# Substitutions in a minibinder against the Babuvirus capsid protein

Target, the Babuvirus capsid protein: MFRQEMARYPKKSIKKRRVGRRKYGSKAATSHDYSSSGSILVPENTVKVFRIEPTDKTLPRYFIWKMFMLLVCKVKPGRILHWAMIKSSWEINQPTTCLEAPGLFIKPEHSHLVKLVCSGELEAGVATGTSDVECLLRKTTVLRKNVTEVDYLYLAFYCSSGVSINYQNRITYHV

Starting minibinder: QNDFELEFVQKQKQKKKRRYERVQRELKNSKSKKERKRLRRLIRILKKLLKRFAKVLKIIRKKMKKQ

In silico complex, binder last:
Amino acid sequence: MFRQEMARYPKKSIKKRRVGRRKYGSKAATSHDYSSSGSILVPENTVKVFRIEPTDKTLPRYFIWKMFMLLVCKVKPGRILHWAMIKSSWEINQPTTCLEAPGLFIKPEHSHLVKLVCSGELEAGVATGTSDVECLLRKTTVLRKNVTEVDYLYLAFYCSSGVSINYQNRITYHV
Amino acid sequence: QNDFELEFVQKQKQKKKRRYERVQRELKNSKSKKERKRLRRLIRILKKLLKRFAKVLKIIRKKMKKQ
């Protein structure tokens, strides 16, 4: 029962036309998974972004319906790792042009070109020592996002103290 | 600063405009029904994208005038 709003037309009639522009090849095929993983360093007071879309550039468009992410990192006590998945209509060269730290929100003036897909935080506990706290985040969520030929999909990270991250991200999509 | 932001966004728009023009040329030369349908869809998407760039540029210019 999911009506996609991405390429909405004004609903003109009750006739349930299947000529919806969101269809690829007339019916949904089997689900596909695209996985990306890495070990990355995010310097202090820095927003870093990484492209995470399927590497096959011949895909004309696809619908992401689920995301899984695993983050393993060491975070200084009391600090927060901010993360976001974003969809952009341009290649992001300087992330701070469109993203506000620390929360990684989209700057209002760029909201027509850059959209937040999902986001969250990973907070180190208040430990009694000064040692970095190993933090694990396992996130699974339903997204329901269309990605077109002109879109770029990114993960973004920020932590004021800096952080090393081991990540695994998997998106489940239909073509 | 705002001048660099404006220039950056204009450069990105020009990049998409060049892609739009390339796709229009590809459509003219394509004979495959499936490929032509794909190219027409891409042209529509790029048109909408260029309008979004225009909106962003308008917002940035307004921000610059208020300063």
């Amino acid at each position: 029962m999911f009506r996609q709003e991405m390429a909405r037309y004004p609903k003109k009639s009750i006739k349930k036309r299947r000529v919806g522009r969101r269809k690829y090849g007339s019916k949904a095929a089997t689900s596909h998974d695209y996985s990306s993983s890495g070990s990355i360093l995010v310097p202090e007071n820095t927003v870093k972004v990484f492209r995470i879309e399927p590497t096959d550039k011949t895909l004309p468009r696809y619908f992401i319906w689920k995301m899984f992410m695993l983050l393993v990192c060491k975070v200084k006590p009391g600090r927060i790792l901010h993360w976001a998945m974003i969809k952009s209509s341009w290649e992001i060269n300087q992330p701070t042009t469109c993203l506000e730290a620390p929360g990684l929100f989209i700057k209002p003036e760029h909201s027509h070109l850059v959209k937040l897909v999902c986001s969250g935080e990973l907070e180190a506990g208040v430990a009694t020592g000064t040692s970095d706290v190993e933090c694990l985040l396992r996130k699974t969520t339903v997204l329901r996002k269309n990605v077109t030929e002109v879109d770029y999909l990114y993960l973004a990270f920020y932590c004021s103290s800096g952080v090393s991250i081991n990540y695994q991200n998997r998106i489940t999509y239909h073509v | 600063q705002n001048d660099f932001e404006l220039e950056f966004v204009q450069k990105q728009k020009q990049k998409k405009k060049r892609r739009y023009e390339r796709v229009q040329r590809e459509l003219k030369n394509s004979k495959s029904k499936k490929e032509r349908k794909r190219l027409r869809r891409l042209i529509r998407i790029l048109k909408k994208l260029l309008k979004r760039f225009a909106k962003v540029l308008k917002i940035i210019r307004k921000k610059m005038k208020k300063q």

All structures and binding effects described here are computed estimates that only experiments could confirm.

## 1. N2→Y/V56→S

Binder N2, in helix 1, has no steady target contact, while V56, in helix 2, rests against target L113. Predicted binding is improved, and this variant becomes the working design.

S56 stays against L113 and adds a hydrogen bond to the backbone of target E109, which Y2 only grazes. The new hydroxyl may explain the gain, although neither substitution is tested alone.

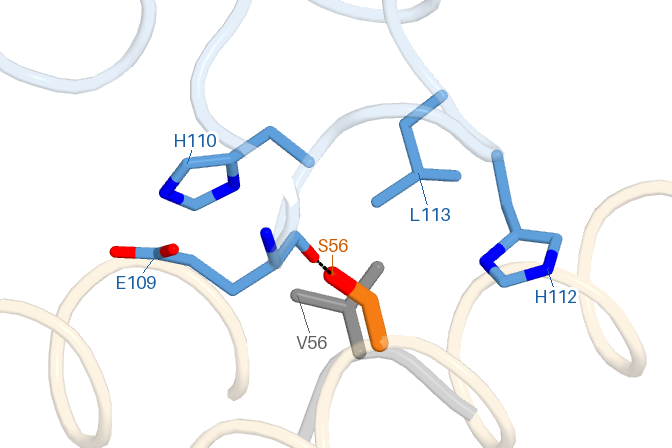
V56→S beside target E109, H110, H112 and L113, with the old side chain gray, the new one orange and target residues blue. In every panel, a dashed line is a polar contact in that particular model; only those that persist from model to model count as bonds in the text.

## 2. Y2→W/R38→N

Binder Y2 and R38 lightly touch target E109 and E149, respectively. Predicted affinity decreases, so both substitutions are dropped.

W2 lies more fully against E109, but N38 makes no lasting contact. Removing a positive charge near acidic E149 may cost more than the larger ring adds.

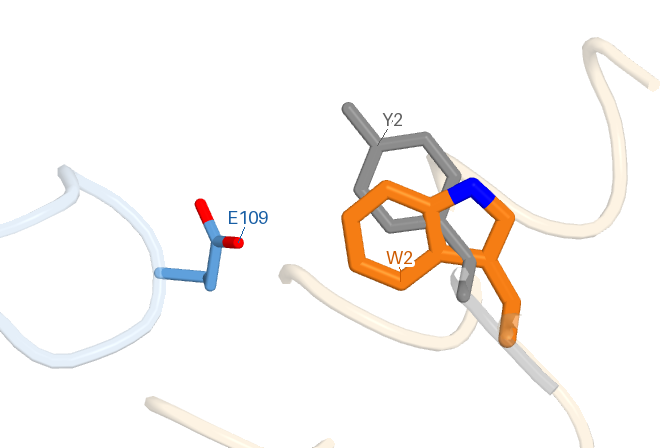
Y2→W beside target E109.

## 3. Q12→I/K63→M

Binder Q12 lies against target W90, and K63 forms a salt bridge with target E109. The variant comes out ahead in the prediction and is carried forward.

I12 and M63 keep the same partners, without the salt bridge, while binder R19 gains one with target E149. A nonpolar side chain plausibly suits the W90 ring better than an amide, though its share of the gain is unknown.

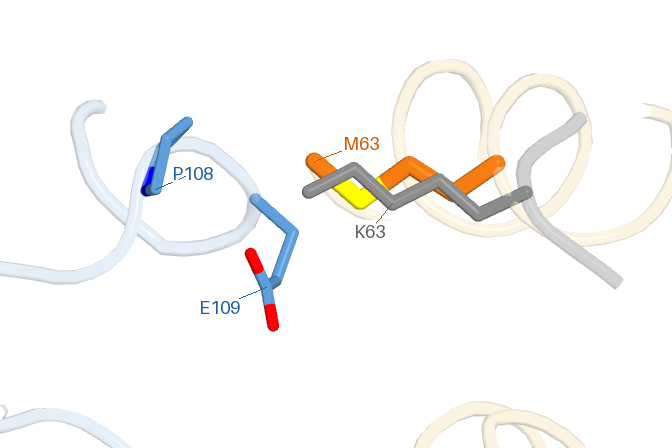
K63→M beside target P108 and E109.

## 4. V9→L/I60→K

Binder V9 brushes target H110 and L113, and I60 sits against target E109. This variant is expected to be a weaker binder, and the working design stands.

L9 presses against H110 and K60 forms a salt bridge with E109, while binder E5 loses contact with E109. The new contacts look favorable and do not explain the result.

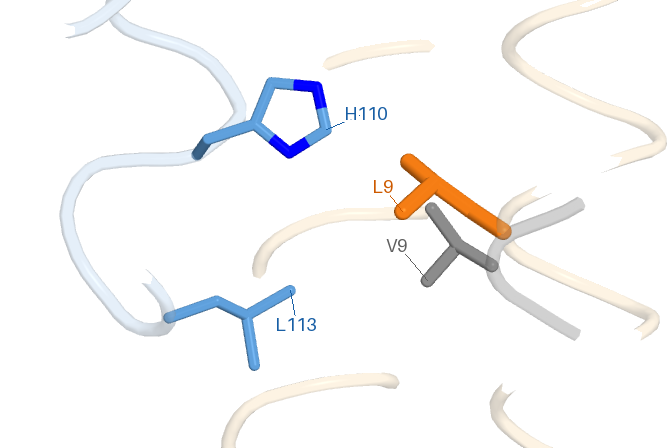
V9→L beside target H110 and L113.

## 5. E7→A/R61→K

Neither E7 nor R61 of the binder has a steady partner on the target. Predicted binding is essentially unchanged, and the substitutions are not kept.

A7 and K61 also stay out of the interface, which probably accounts for the lack of effect.

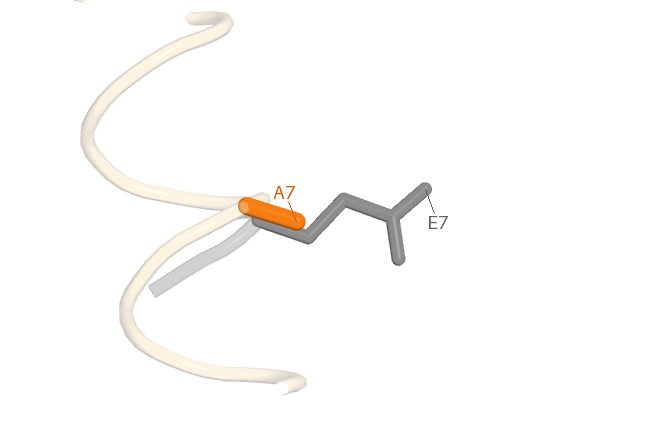
E7→A, with no target residue near enough to draw.

## 6. R52→V/F53→L

Binder R52 lies along target H112 and hydrogen-bonds to its backbone, while F53 contacts target L113. Predicted affinity decreases sharply, and the variant is discarded.

The binder can no longer be placed reliably, so its contacts are unknown. Valine lacks arginine's reach and side-chain hydrogen bonding, and leucine offers less surface than phenylalanine. Either loss could loosen the fit against this target helix.

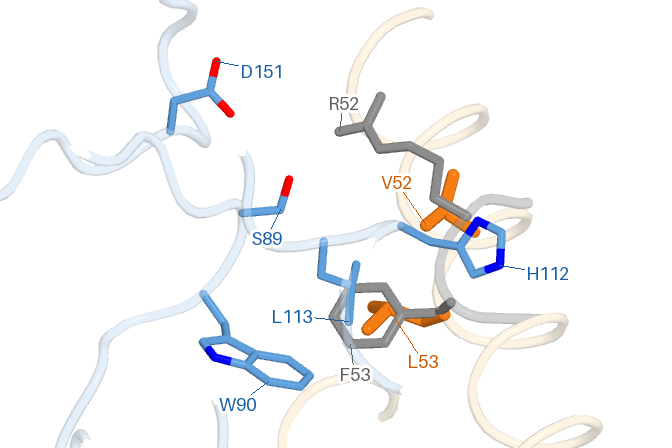
R52→V/F53→L with target S89, W90, H112, L113 and D151.

## 7. R41→F/I45→Q

Binder R41 just reaches target P60, and I45 rests on target T148 and V150. The result is expected to be a stronger binder and becomes the working design.

F41 fits against target P60, R61 and T148, while Q45 keeps isoleucine's partners. Binder R38 replaces R19 in the salt bridge to target E149. The ring may help by covering more surface and removing a positive charge near target R61, but its effect is not isolated.

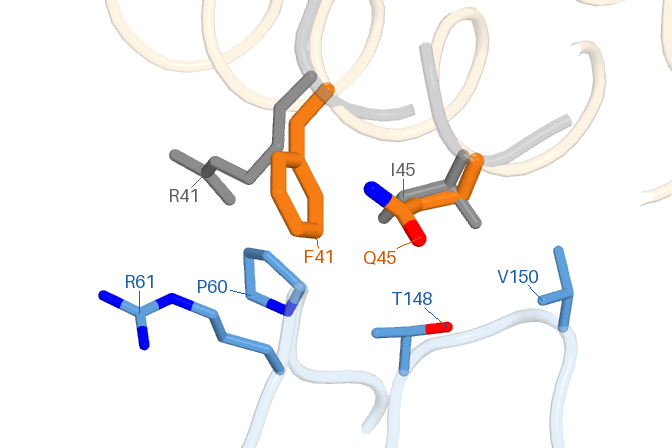
R41→F/I45→Q among target P60, R61, T148 and V150.

## 8. K16→Q/Q45→W

Binder K16 skims target S89, W90 and Y152, and Q45 contacts target T148 and V150. The variant comes out far behind in the prediction and is set aside.

Q16 grazes only S89. W45 extends its contacts to target R61, while binder F41 loses both R61 and T148. The bulky indole may crowd F41 out, and losing the lysine may also matter.

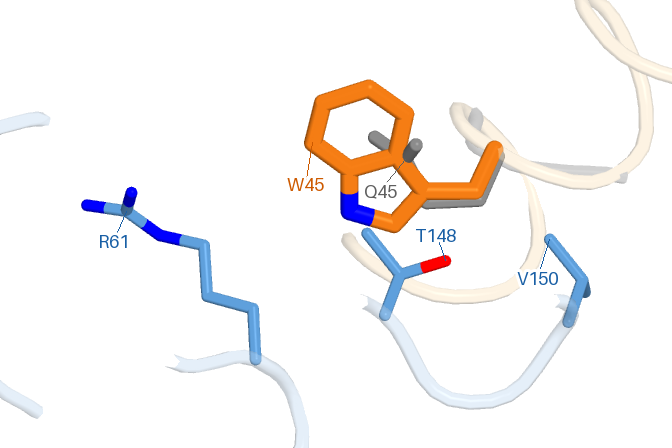
Q45→W near target R61, T148 and V150, with the old binder overlaid on the new pose.

## 9. F8→N/K16→Q

Binder F8 nestles against target W90 and T97, while K16 lightly touches target S89, W90 and Y152. Predicted binding is reduced, so F8 and K16 stay.

Neither new residue holds a steady contact. A small, polar asparagine probably cannot replace an aromatic ring beside W90, although K16→Q could contribute too.

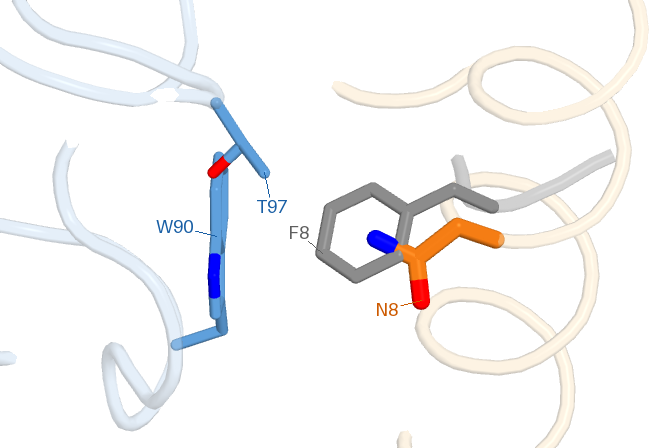
F8→N beside target W90 and T97.

## 10. I12→K/L42→A

In the working design, I12 makes light contact with target W90, and L42 leans on target E149. Together the substitutions are expected to reduce affinity greatly, and neither is adopted.

K12 lies against W90, but A42 hardly reaches E149. Alanine may leave a gap at that loop, and lysine may pay a price for partly burying its charge.

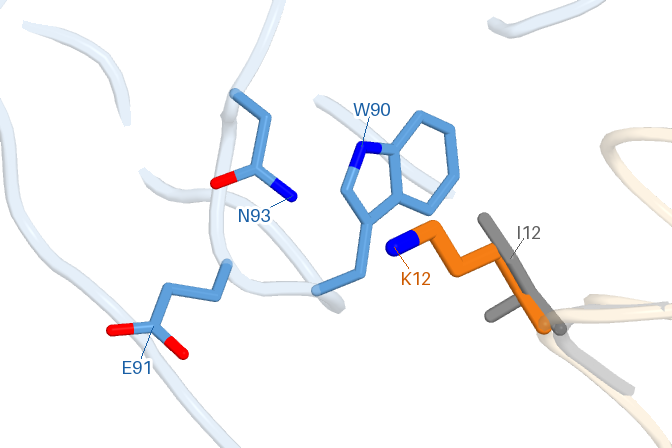
I12→K near target W90, E91 and N93.

## 11. E5→D/R52→K

Binder E5 sits against target E109, a like charge, and R52 contacts target H112 and hydrogen-bonds to its backbone. The variant comes out about level in the prediction, leaving the working design in place.

D5 remains beside E109 and adds a hydrogen bond to target H110. K52 only brushes target H112 and L113, and binder S56 loses its hydrogen bond. Gains and losses may offset each other, and R52's backbone bond does not appear essential.

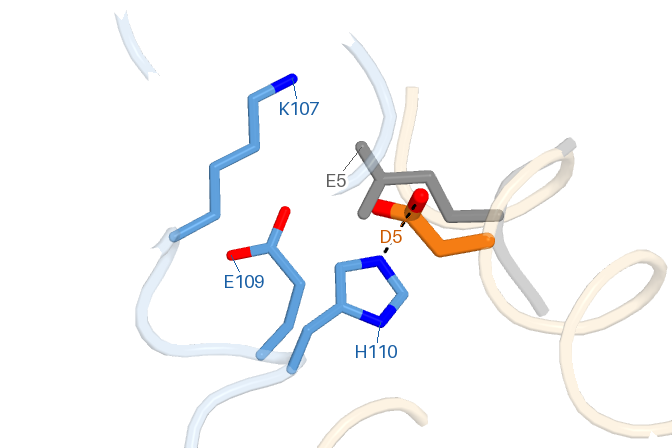
E5→D near target K107, E109 and H110.

## 12. R52→H/F53→Y/K55→R

Binder R52 and K55 both lie against target H112, and F53 meets target L113. Predicted binding is greatly reduced, and all three substitutions are dropped.

No dependable bound arrangement emerges to show new contacts. As in variant 6, the positive charge at 52 and the phenylalanine at 53 are lost together, so either could be responsible. Tyrosine's hydroxyl may be poorly suited to nonpolar L113.

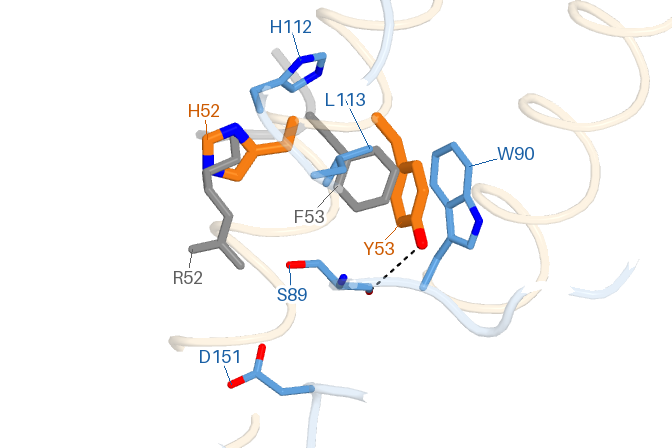
R52→H/F53→Y with target S89, W90, H112, L113 and D151.

## 13. V9→E/K16→S/I59→M

Binder V9 grazes target H110 and L113, K16 skims target S89, W90 and Y152, and I59 contacts target E109. This variant is expected to be a much weaker binder and is not kept.

E9 meets H110 and L113, hydrogen-bonding to the histidine. M59 stays on E109, and S16 loses contact. A carboxylate beside nonpolar L113 and near acidic E109 may be costly, as may losing K16.

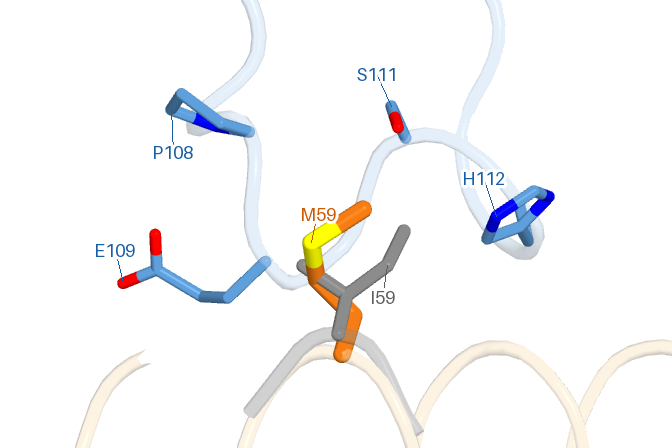
I59→M near target P108, E109, S111 and H112.

## 14. L42→N/L46→T

Binder L42 and L46 cover target E149 and V150, respectively. Predicted affinity decreases steeply, so both leucines remain.

The modelled placement is too uncertain to assign contacts. More polar side chains probably remove hydrophobic cover from this loop, consistent with the loss that accompanies L42→A in variant 10.

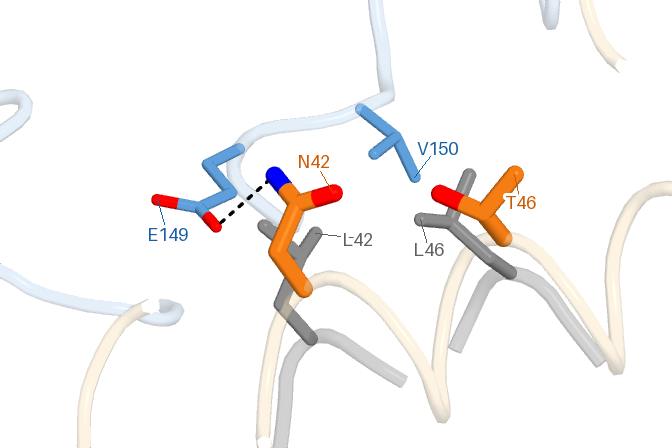
L42→N/L46→T with target E149 and V150.

## 15. D3→E/E5→R/V9→L

Binder D3 has no steady contact, E5 adjoins the similarly charged target E109, and V9 lightly touches target H110 and L113. Predicted affinity increases, and all three substitutions enter the working design.

E3 stays off the interface. R5 forms a salt bridge with E109, despite lying near target K107, and L9 also contacts E109. Turning repulsion into attraction is a plausible but unisolated cause. Because V9→L also appears in variant 4, which falls behind, its own value is unclear.

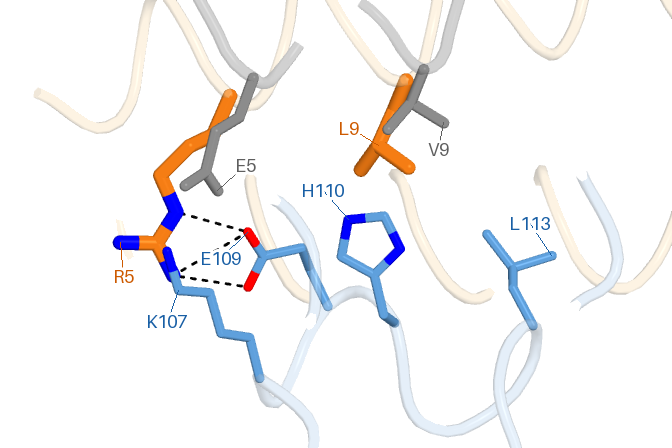
E5→R/V9→L near target K107, E109, H110 and L113.

## Overall best design

Variant 15 is the best overall and comes out far ahead of the starting design in the prediction, with a confidently modelled interface. It carries N2→Y/D3→E/E5→R/V9→L/Q12→I/R41→F/I45→Q/V56→S/K63→M.

Final sequence: QYEFRLEFLQKIKQKKKRRYERVQRELKNSKSKKERKRLRFLIRQLKKLLKRFAKSLKIIRKMMKKQ

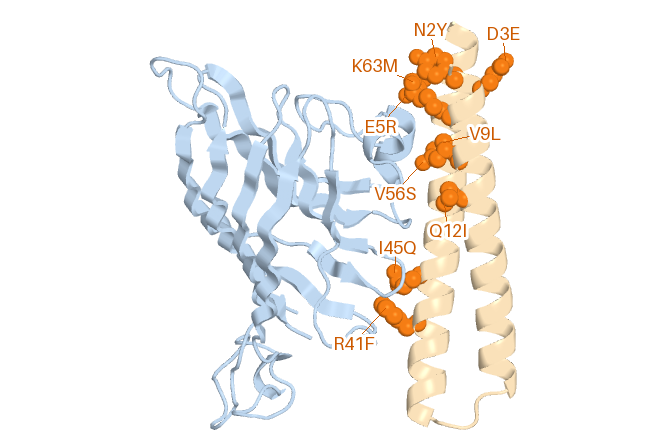
The final complex, with the target pale blue, the binder pale orange and side chains that differ from the start as orange spheres.

## What the predictions favor

Every variant combines substitutions, so preferences at single positions are inferences.

Along target P108 to L113, the predictions favor a positive side chain at binder position 5, opposite E109, and a small hydrogen-bond donor at 56. They also favor a long, positive residue at 52, beside H112, together with phenylalanine at 53 on L113. Binder L9, K55, I59, I60 and M63 complete the cover of this helix.

Around target W90, they favor an aromatic ring at binder position 8, a nonpolar residue at 12 and lysine at 16.

At target P60, R61 and the T148 to V150 loop, they favor phenylalanine at binder position 41, leucines at 42 and 46, a medium-sized residue at 45 and arginine at 38 to pair with E149.

In the binder, the predictions argue against small or polar replacements for F8, L42 and L46, and against glutamate at 9, lysine at 12 or 60, tryptophan at 45, shortening K16, and replacing R52 and F53 together.